Substitutions in a nanobody against a glutaredoxin domain-containing protein

The target, a glutaredoxin domain-containing protein: MNAVIYSNGSQECERMASLLKSLGGEFHEYKLDQHFTKQQFQMEFGGDAHYPQCAIGNKHIGDLKETLKYLSDRGMLL

The starting nanobody, numbered sequentially along its chain: QLQLVESGGGLVQPGGSLRLSCEASGFPPMFIGLGWYRQAPGKQRELVAFITFFGRTNYADSVKGRFTISRDNAKNTVYLQMNSLRPEDTAIYYCATVSPFNIYEGSKDGYWGKGTPVTVSS

Co-folded model of the target and the binder:
Amino acid sequence: MNAVIYSNGSQECERMASLLKSLGGEFHEYKLDQHFTKQQFQMEFGGDAHYPQCAIGNKHIGDLKETLKYLSDRGMLL
Amino acid sequence: QLQLVESGGGLVQPGGSLRLSCEASGFPPMFIGLGWYRQAPGKQRELVAFITFFGRTNYADSVKGRFTISRDNAKNTVYLQMNSLRPEDTAIYYCATVSPFNIYEGSKDGYWGKGTPVTVSS
Repeated sequence: MNAVIYSNGSQECERMASLLKSLGGEFHEYKLDQHFTKQQFQMEFGGDAHYPQCAIGNKHIGDLKETLKYLSDRGMLL
Repeated sequence: QLQLVESGGGLVQPGGSLRLSCEASGFPPMFIGLGWYRQAPGKQRELVAFITFFGRTNYADSVKGRFTISRDNAKNTVYLQMNSLRPEDTAIYYCATVSPFNIYEGSKDGYWGKGTPVTVSS
């Protein structure tokens, strides 16, 4: 699993990082103002998108809630 | 060695179709929005369409309904399908990175291909 997080360093971002780490596989974290700007984030994910955002295998999954649902639907939250 | 290489331009009759390709190489594994810009002789460069890394699209009004932008991230390639071509679509078409601060004119600090010429003429 090749996963990416777009993060602003909040507690919720840390929770997503821990979640993806527990599943194994490769995982990268890109950080606001180090790798991208707020404007690039909003252009990519929409003006009302919030952190974090997750992508798996070049597919945008969503924020923490959406990522948990995605993993739950696939039977990966045990 | 960041590069954007366009292909697929050529001479076509009005009403015809062309498919342009833009292959991106050397870019880091970050999301990168890519756009097609065009410049006709004696005119300013203008945005044709752009696509974000995850597939959000935007089109100039003059091409809406006729052109379709798409991307294949596994191949690092963006496509512009141009249908119902008109003589006013004649231009050099450039692939470029998209900046949120300079979407319509393109950023001089971005990466640009060398361009692929498209001529629509009888």

Nothing here is measured: all structures and outcomes are computed predictions.

Step 1 makes F101I in the binder's CDR3, and computed binding goes up. The phenylalanine rests against target Q39, whereas the isoleucine has no lasting contact with the target, so the contacts do not explain the gain. F101I is carried forward.

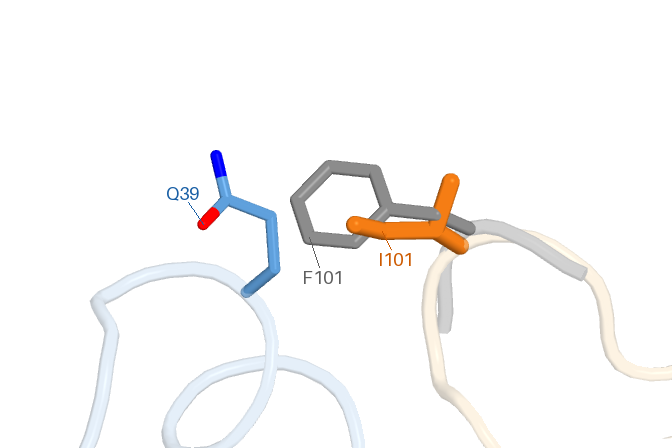
F101I beside target Q39, with the old side chain in gray, the new one in orange and the target in blue. Throughout, dashed lines are the polar contacts of just the one model drawn; the description keeps to bonds found in a majority of the models.

Step 2, T52V/G55A in CDR2, is less likely to bind than the best design so far, by the model. Binder T52 lies against target M43 and E44 and hydrogen-bonds to E44. Valine keeps the packing but has no hydroxyl for that bond. A55 loses the glycine's faint touch on E44, and binder R56 also leaves E44. The missing hydroxyl is a plausible cause, though G55A may contribute. Neither is kept.

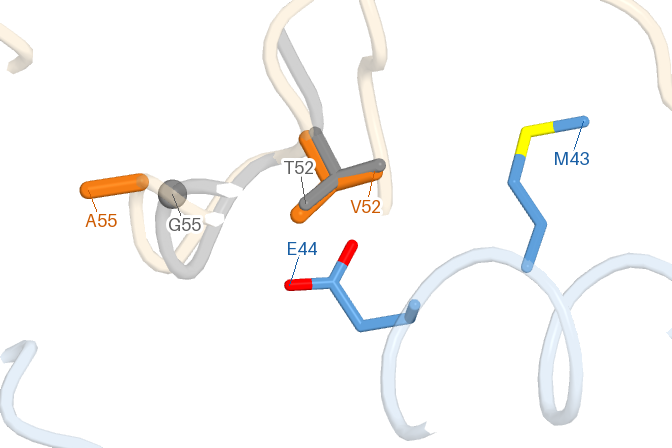
T52V/G55A with target M43 and E44.

With F31V/I103L in step 3, computed binding goes down. In CDR1, binder F31 sits among target Y6, F36, E44 and F45, a largely aromatic patch that valine seems too short to reach. Position 103 in CDR3 only grazes target M43 with either side chain. Binder R56 and P100 also lose their respective contacts with target E44 and Q40. The pair is dropped.

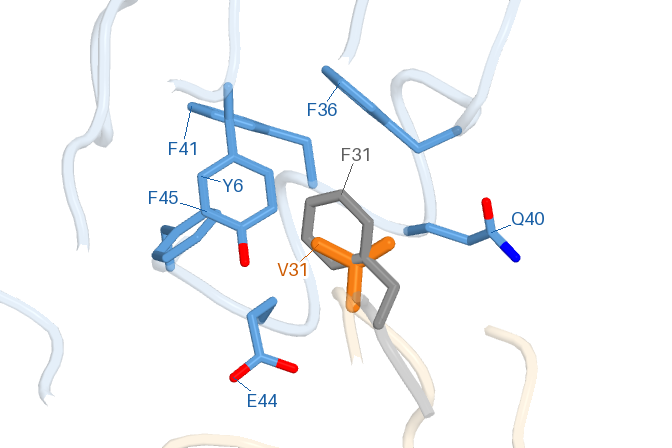
F31V with target Y6, F36, Q40, F41, E44 and F45.

Step 4 tries F31I/F54E, and the model finds it far less likely to bind. Binder F54, in CDR2, spans target Y6, E44, F45, A55, N58, K59 and H60, with a backbone hydrogen bond to E44. The variant cannot be placed reliably. A glutamate would remove the ring and bring negative charge near target E44, but the loss of the ring at binder position 31 could matter too.

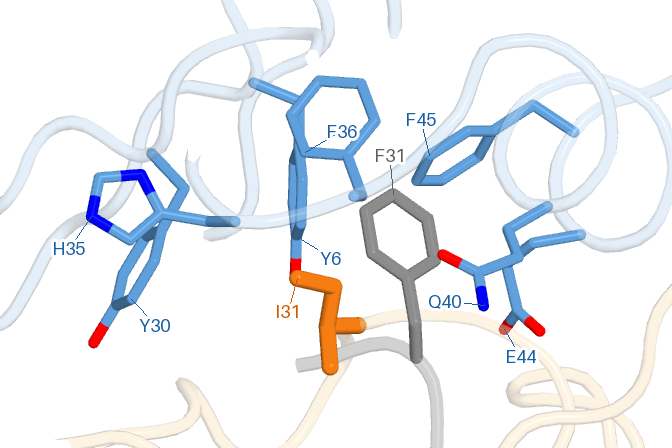
F31I with target Y6, Y30, H35, F36, Q40, E44 and F45.

In step 5, F31G/P100S lowers computed binding. Lacking a side chain, G31 only brushes target Y6 and E44. Binder P100, in CDR3, lies along a target helix at Q39, Q40 and M43, and serine retains just Q39. Binder F53 gains contact with target N58, while binder T52 loses its hydrogen bond to target E44. Both substitutions remove nonpolar surface, which probably accounts for the drop.

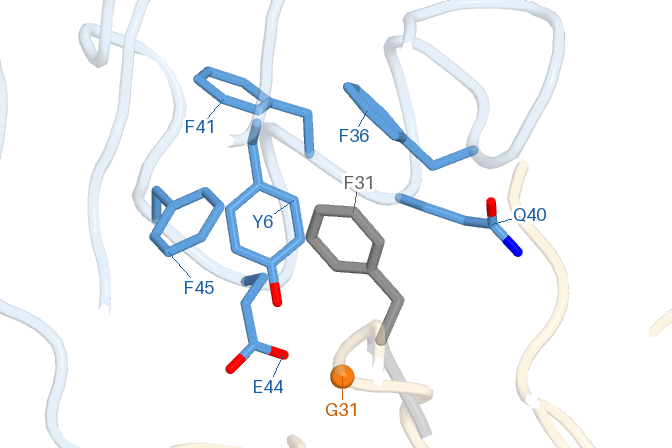
F31G with target Y6, F36, Q40, F41, E44 and F45.

Step 6 is F31V/F53T, and computed binding falls steeply. Beforehand, binder F31 occupies the aromatic patch and F53, in CDR2, makes a backbone hydrogen bond to target E44; afterward, no dependable arrangement emerges. The fall exceeds that of step 3, which shares F31V, suggesting that the side chain at 53 matters even though its bond comes from the backbone.

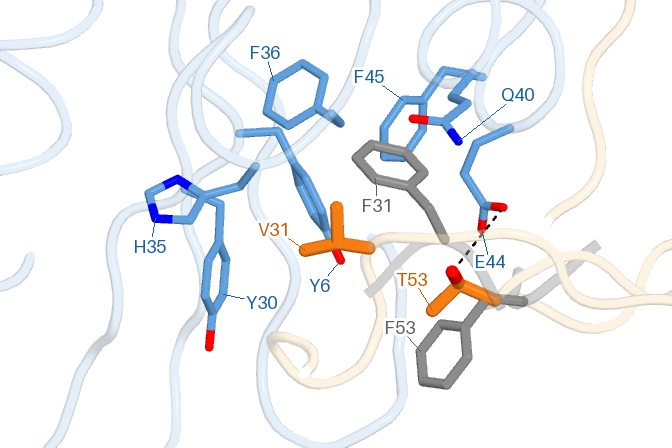
F31V/F53T with target Y6, Y30, H35, F36, Q40, E44 and F45.

M30A/T52N, in step 7, is much less likely to bind, by the model. Binder M30, in CDR1, touches target Y30, H35 and F36, and T52 holds target M43 and E44. The variant's position is uncertain. Alanine may give up the methionine's reach, and asparagine may fit poorly where threonine sits, but their effects cannot be separated. The best design so far still carries only F101I.

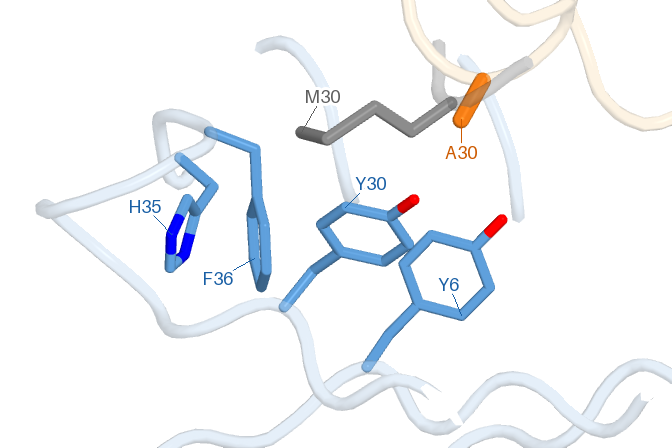
M30A, overlaid on the earlier design's pose, with target Y6, Y30, H35 and F36.

Step 8 brings M30I/F54Y, and computed binding rises. Binder Y54 keeps all of the phenylalanine's contacts and adds a hydrogen bond to target Y6. I30 keeps target Y30 but lets go of H35 and F36. The tyrosine hydroxyl is an appealing explanation, since it adds a polar bond without sacrificing the ring, although this step does not isolate it. Both substitutions join the best design so far.

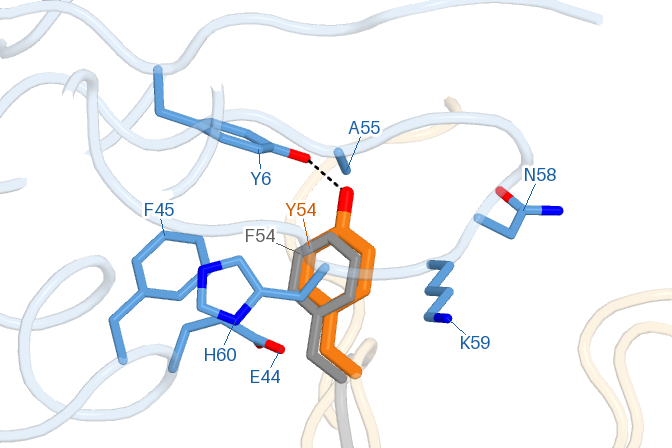
F54Y with target Y6, E44, F45, A55, N58, K59 and H60.

For step 9, T52S/Y54F, computed binding goes down. Binder S52 still hydrogen-bonds to target E44 but, without the threonine's methyl group, no longer meets M43. Binder F54 loses the bond to target Y6 and its packing against E44 and K59, while keeping the backbone bond. Either set of losses could be responsible, and T52 and Y54 stay.

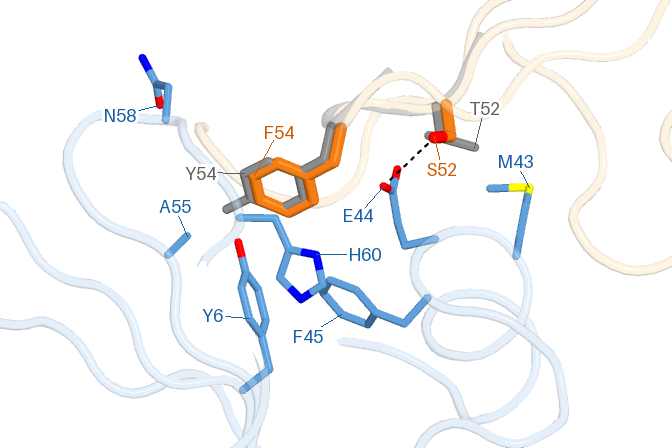
T52S/Y54F with target Y6, M43, E44, F45, A55, N58 and H60.

Step 10 makes R56N in CDR2, leaving the design less likely to bind, by the model. The arginine leans on target F45; the asparagine instead hydrogen-bonds to the backbone of target E44. Binder I30 picks up target Y6 and F36, and binder V98 loses target M43. The new contacts apparently do not make up for what the long, charged arginine provides.

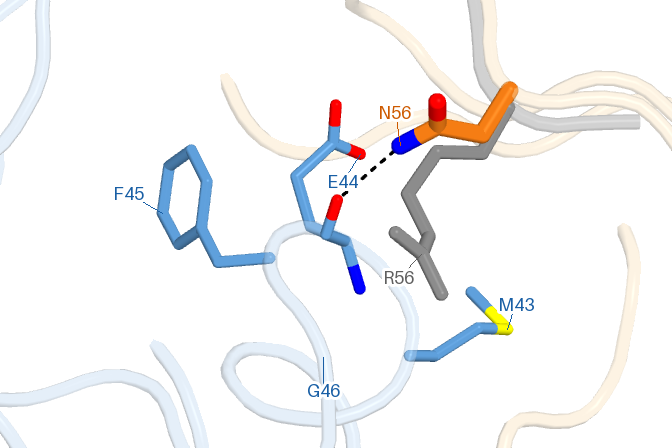
R56N with target M43, E44, F45 and G46.

R56I/P100M follows in step 11, and computed binding drops sharply. It replaces both the arginine beside target F45 and the proline against target Q39, Q40 and M43, and the model settles on no clear complex. A branched isoleucine may not stand in for arginine, and a flexible methionine may loosen a loop that proline stiffens.

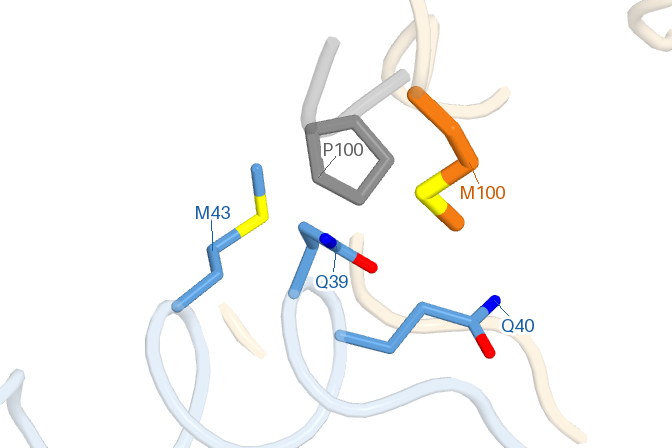
P100M, overlaid on the earlier design's pose, with target Q39, Q40 and M43.

In step 12, P29L/E105G is less likely to bind, by the model. Binder position 29, in CDR1, only skims target Y30 before and after, and position 105, in CDR3, has no consistent contact in either form. The contacts offer no explanation, though an effect on loop shape is possible.

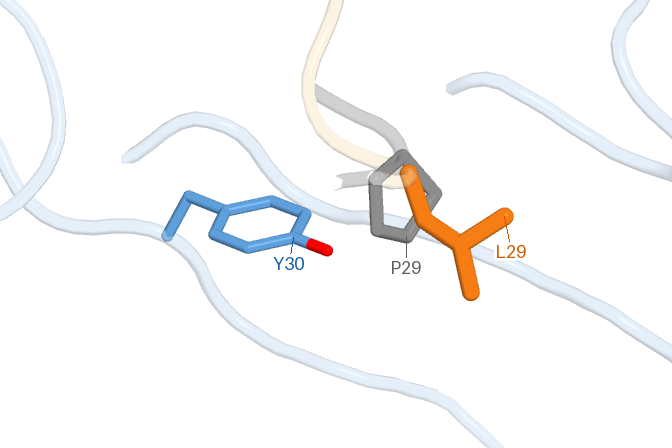
P29L with target Y30.

Step 13 tries R56W, which sends computed binding far down. The arginine lies against target F45, but with tryptophan the nanobody has no trustworthy placement. As the only substitution, it accounts for the loss. Together with R56N, it suggests that this site prefers a long, flexible, positive side chain to either a short polar one or a bulky ring.

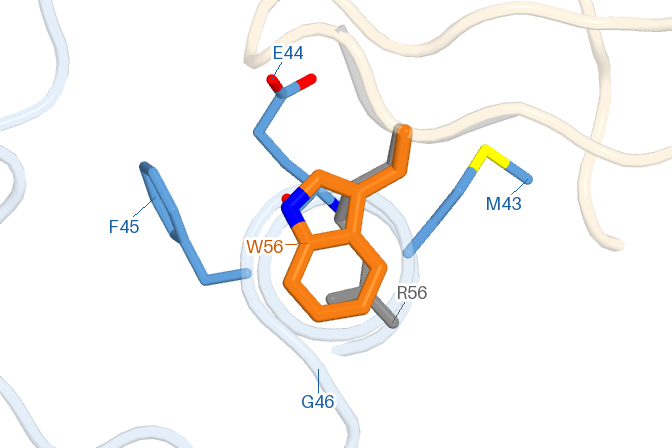
R56W, overlaid on the earlier design's pose, with target M43, E44, F45 and G46.

With F50G/F53S in step 14, the design is far less likely to bind, by the model. These CDR2 residues have modest contacts: F50 grazes target M43, and F53 bonds to target E44 through its backbone. The variant's contacts cannot be read with confidence. Removing both rings may deprive the loop of support, which direct contacts would not reveal.

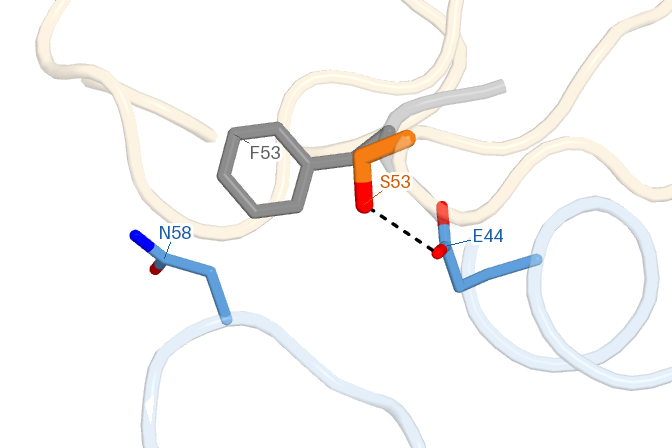
F53S with target E44 and N58.

Step 15 is F31Y/P100L, and computed binding goes down a long way. Binder F31 contacts target Y6, F36, Q40 and E44, whereas tyrosine only brushes Q40 and E44. L100 keeps target Q39 and M43 but loses Q40, and binder I30 gains target Y6. The aromatic patch may not accommodate an added hydroxyl, though losing the proline could also contribute.

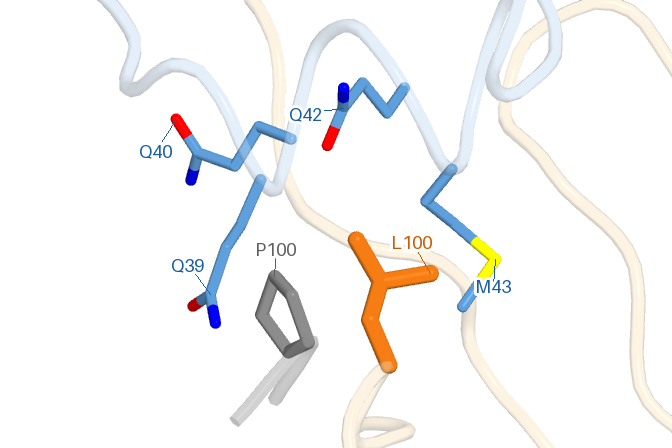
P100L with target Q39, Q40, Q42 and M43.

F31H/Y54F, in step 16, reduces computed binding. Binder H31 hydrogen-bonds to target Q40 and the backbone of H35 and still touches F36, but leaves Y6 and E44. F54 loses the bond to target Y6 and contact with K59. Elsewhere, binder I30 gains target Y6 and F36, binder R56 bonds to the backbone of target M43, and binder T52 loses its bond to target E44. The new hydrogen bonds seem a poor exchange for those lost and for nonpolar packing.

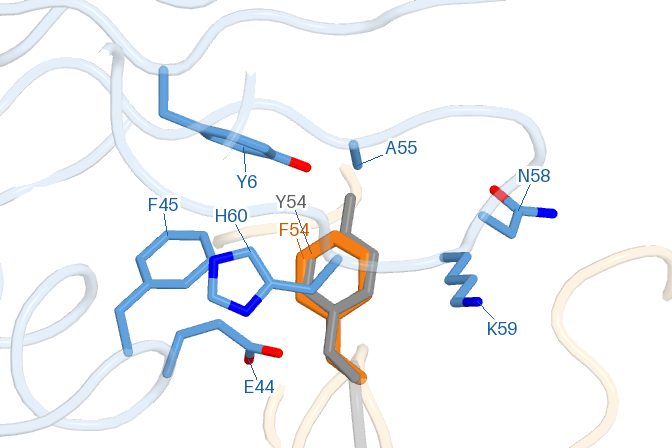
Y54F with target Y6, E44, F45, A55, N58, K59 and H60.

Step 17 makes Y54N, and by the model binding becomes much less likely. The tyrosine covers a broad target surface, including Y6, F45, A55 and H60, and hydrogen-bonds to Y6. With asparagine, no reliable complex is predicted. This lone substitution suggests that a polar group is not enough here without the large ring. The best design so far remains that of step 8.

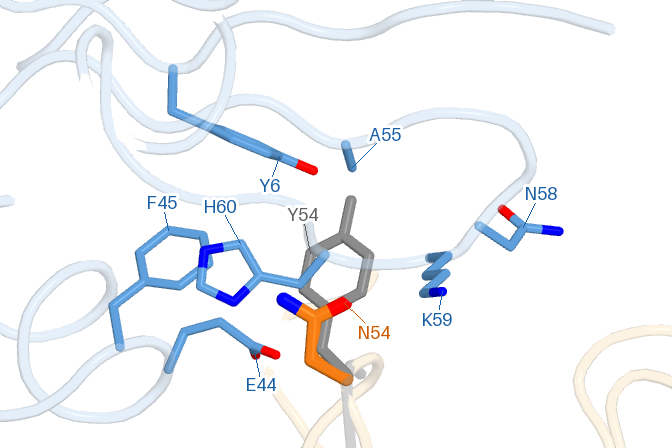
Y54N, overlaid on the earlier design's pose, with target Y6, E44, F45, A55, N58, K59 and H60.

In step 18, F31L/F53R is more likely to bind, by the model. Binder L31 keeps target Y6, F36, Q40 and E44 and adds F41 and F45. R53 retains the backbone bond to target E44 and gains a hydrogen bond to N58. Binder framework residue N73 also meets target N58, while binder V98 loses target M43. Leucine may fit the patch more closely than a flat ring, and arginine can reach a polar partner, but neither can be credited alone. Both are carried forward.

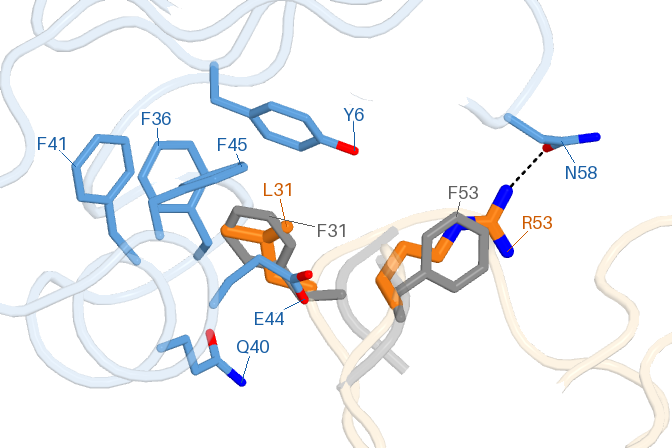
F31L/F53R with target Y6, F36, Q40, F41, E44, F45 and N58.

Step 19 tries L31N/R53N, and computed binding falls greatly. Of the leucine's target contacts, N31 retains only Y6. N53 keeps the backbone bond to target E44 but loses the bond to N58. Asparagine is close to leucine in size, so polarity is a likely problem at 31, while at 53 it may be too short. Neither is kept.

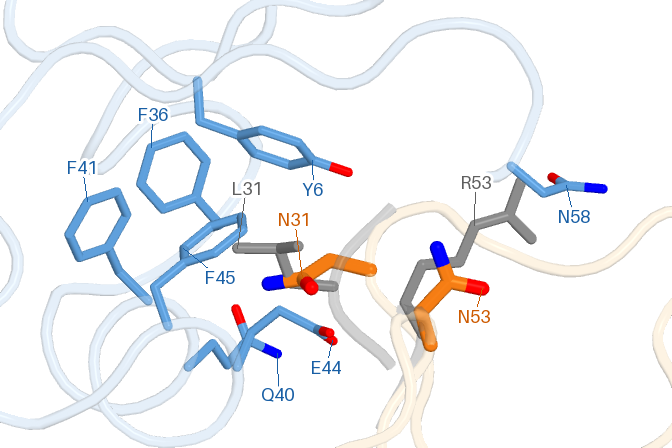
L31N/R53N with target Y6, F36, Q40, F41, E44, F45 and N58.

The best design overall comes from step 18 and carries M30I/F31L/F53R/F54Y/F101I. By the model, it is far more likely to bind than the starting nanobody, and its interface is predicted with confidence.

Its sequence: QLQLVESGGGLVQPGGSLRLSCEASGFPPILIGLGWYRQAPGKQRELVAFITRYGRTNYADSVKGRFTISRDNAKNTVYLQMNSLRPEDTAIYYCATVSPINIYEGSKDGYWGKGTPVTVSS

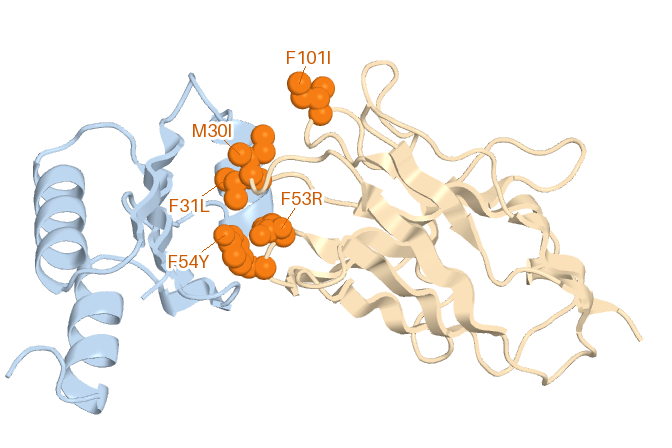
The whole final complex, with the target in pale blue, the binder in pale orange and the side chains that differ from the start as orange spheres.

Against this target, the predictions favor a binder that surrounds the helix from Q39 to F45 and covers the neighboring aromatic residues. Binder positions 31 and 54 make the broadest contacts. At 31, the preference is for a nonpolar side chain that reaches target Y6, F36 and F45, with leucine in the best design and phenylalanine also serving. At 54 it is for an aromatic ring, preferably tyrosine, which can also bond to target Y6.

Target E44 is the polar center, bonded by binder T52 and the backbones of 53 and 54. Threonine suits 52, apparently because it offers both that bond and packing against target M43. The predictions also favor arginine at 56, arginine at 53 within reach of target N58, and proline at 100 against the helix, with binder I30 resting on target Y30.

They disfavor small, polar or beta-branched residues at 31, loss of the ring at 54, asparagine or tryptophan at 56, and replacement of T52 or P100. Among these warnings, only those for 54 and 56 rest on single substitutions; the others are inferred from pairs.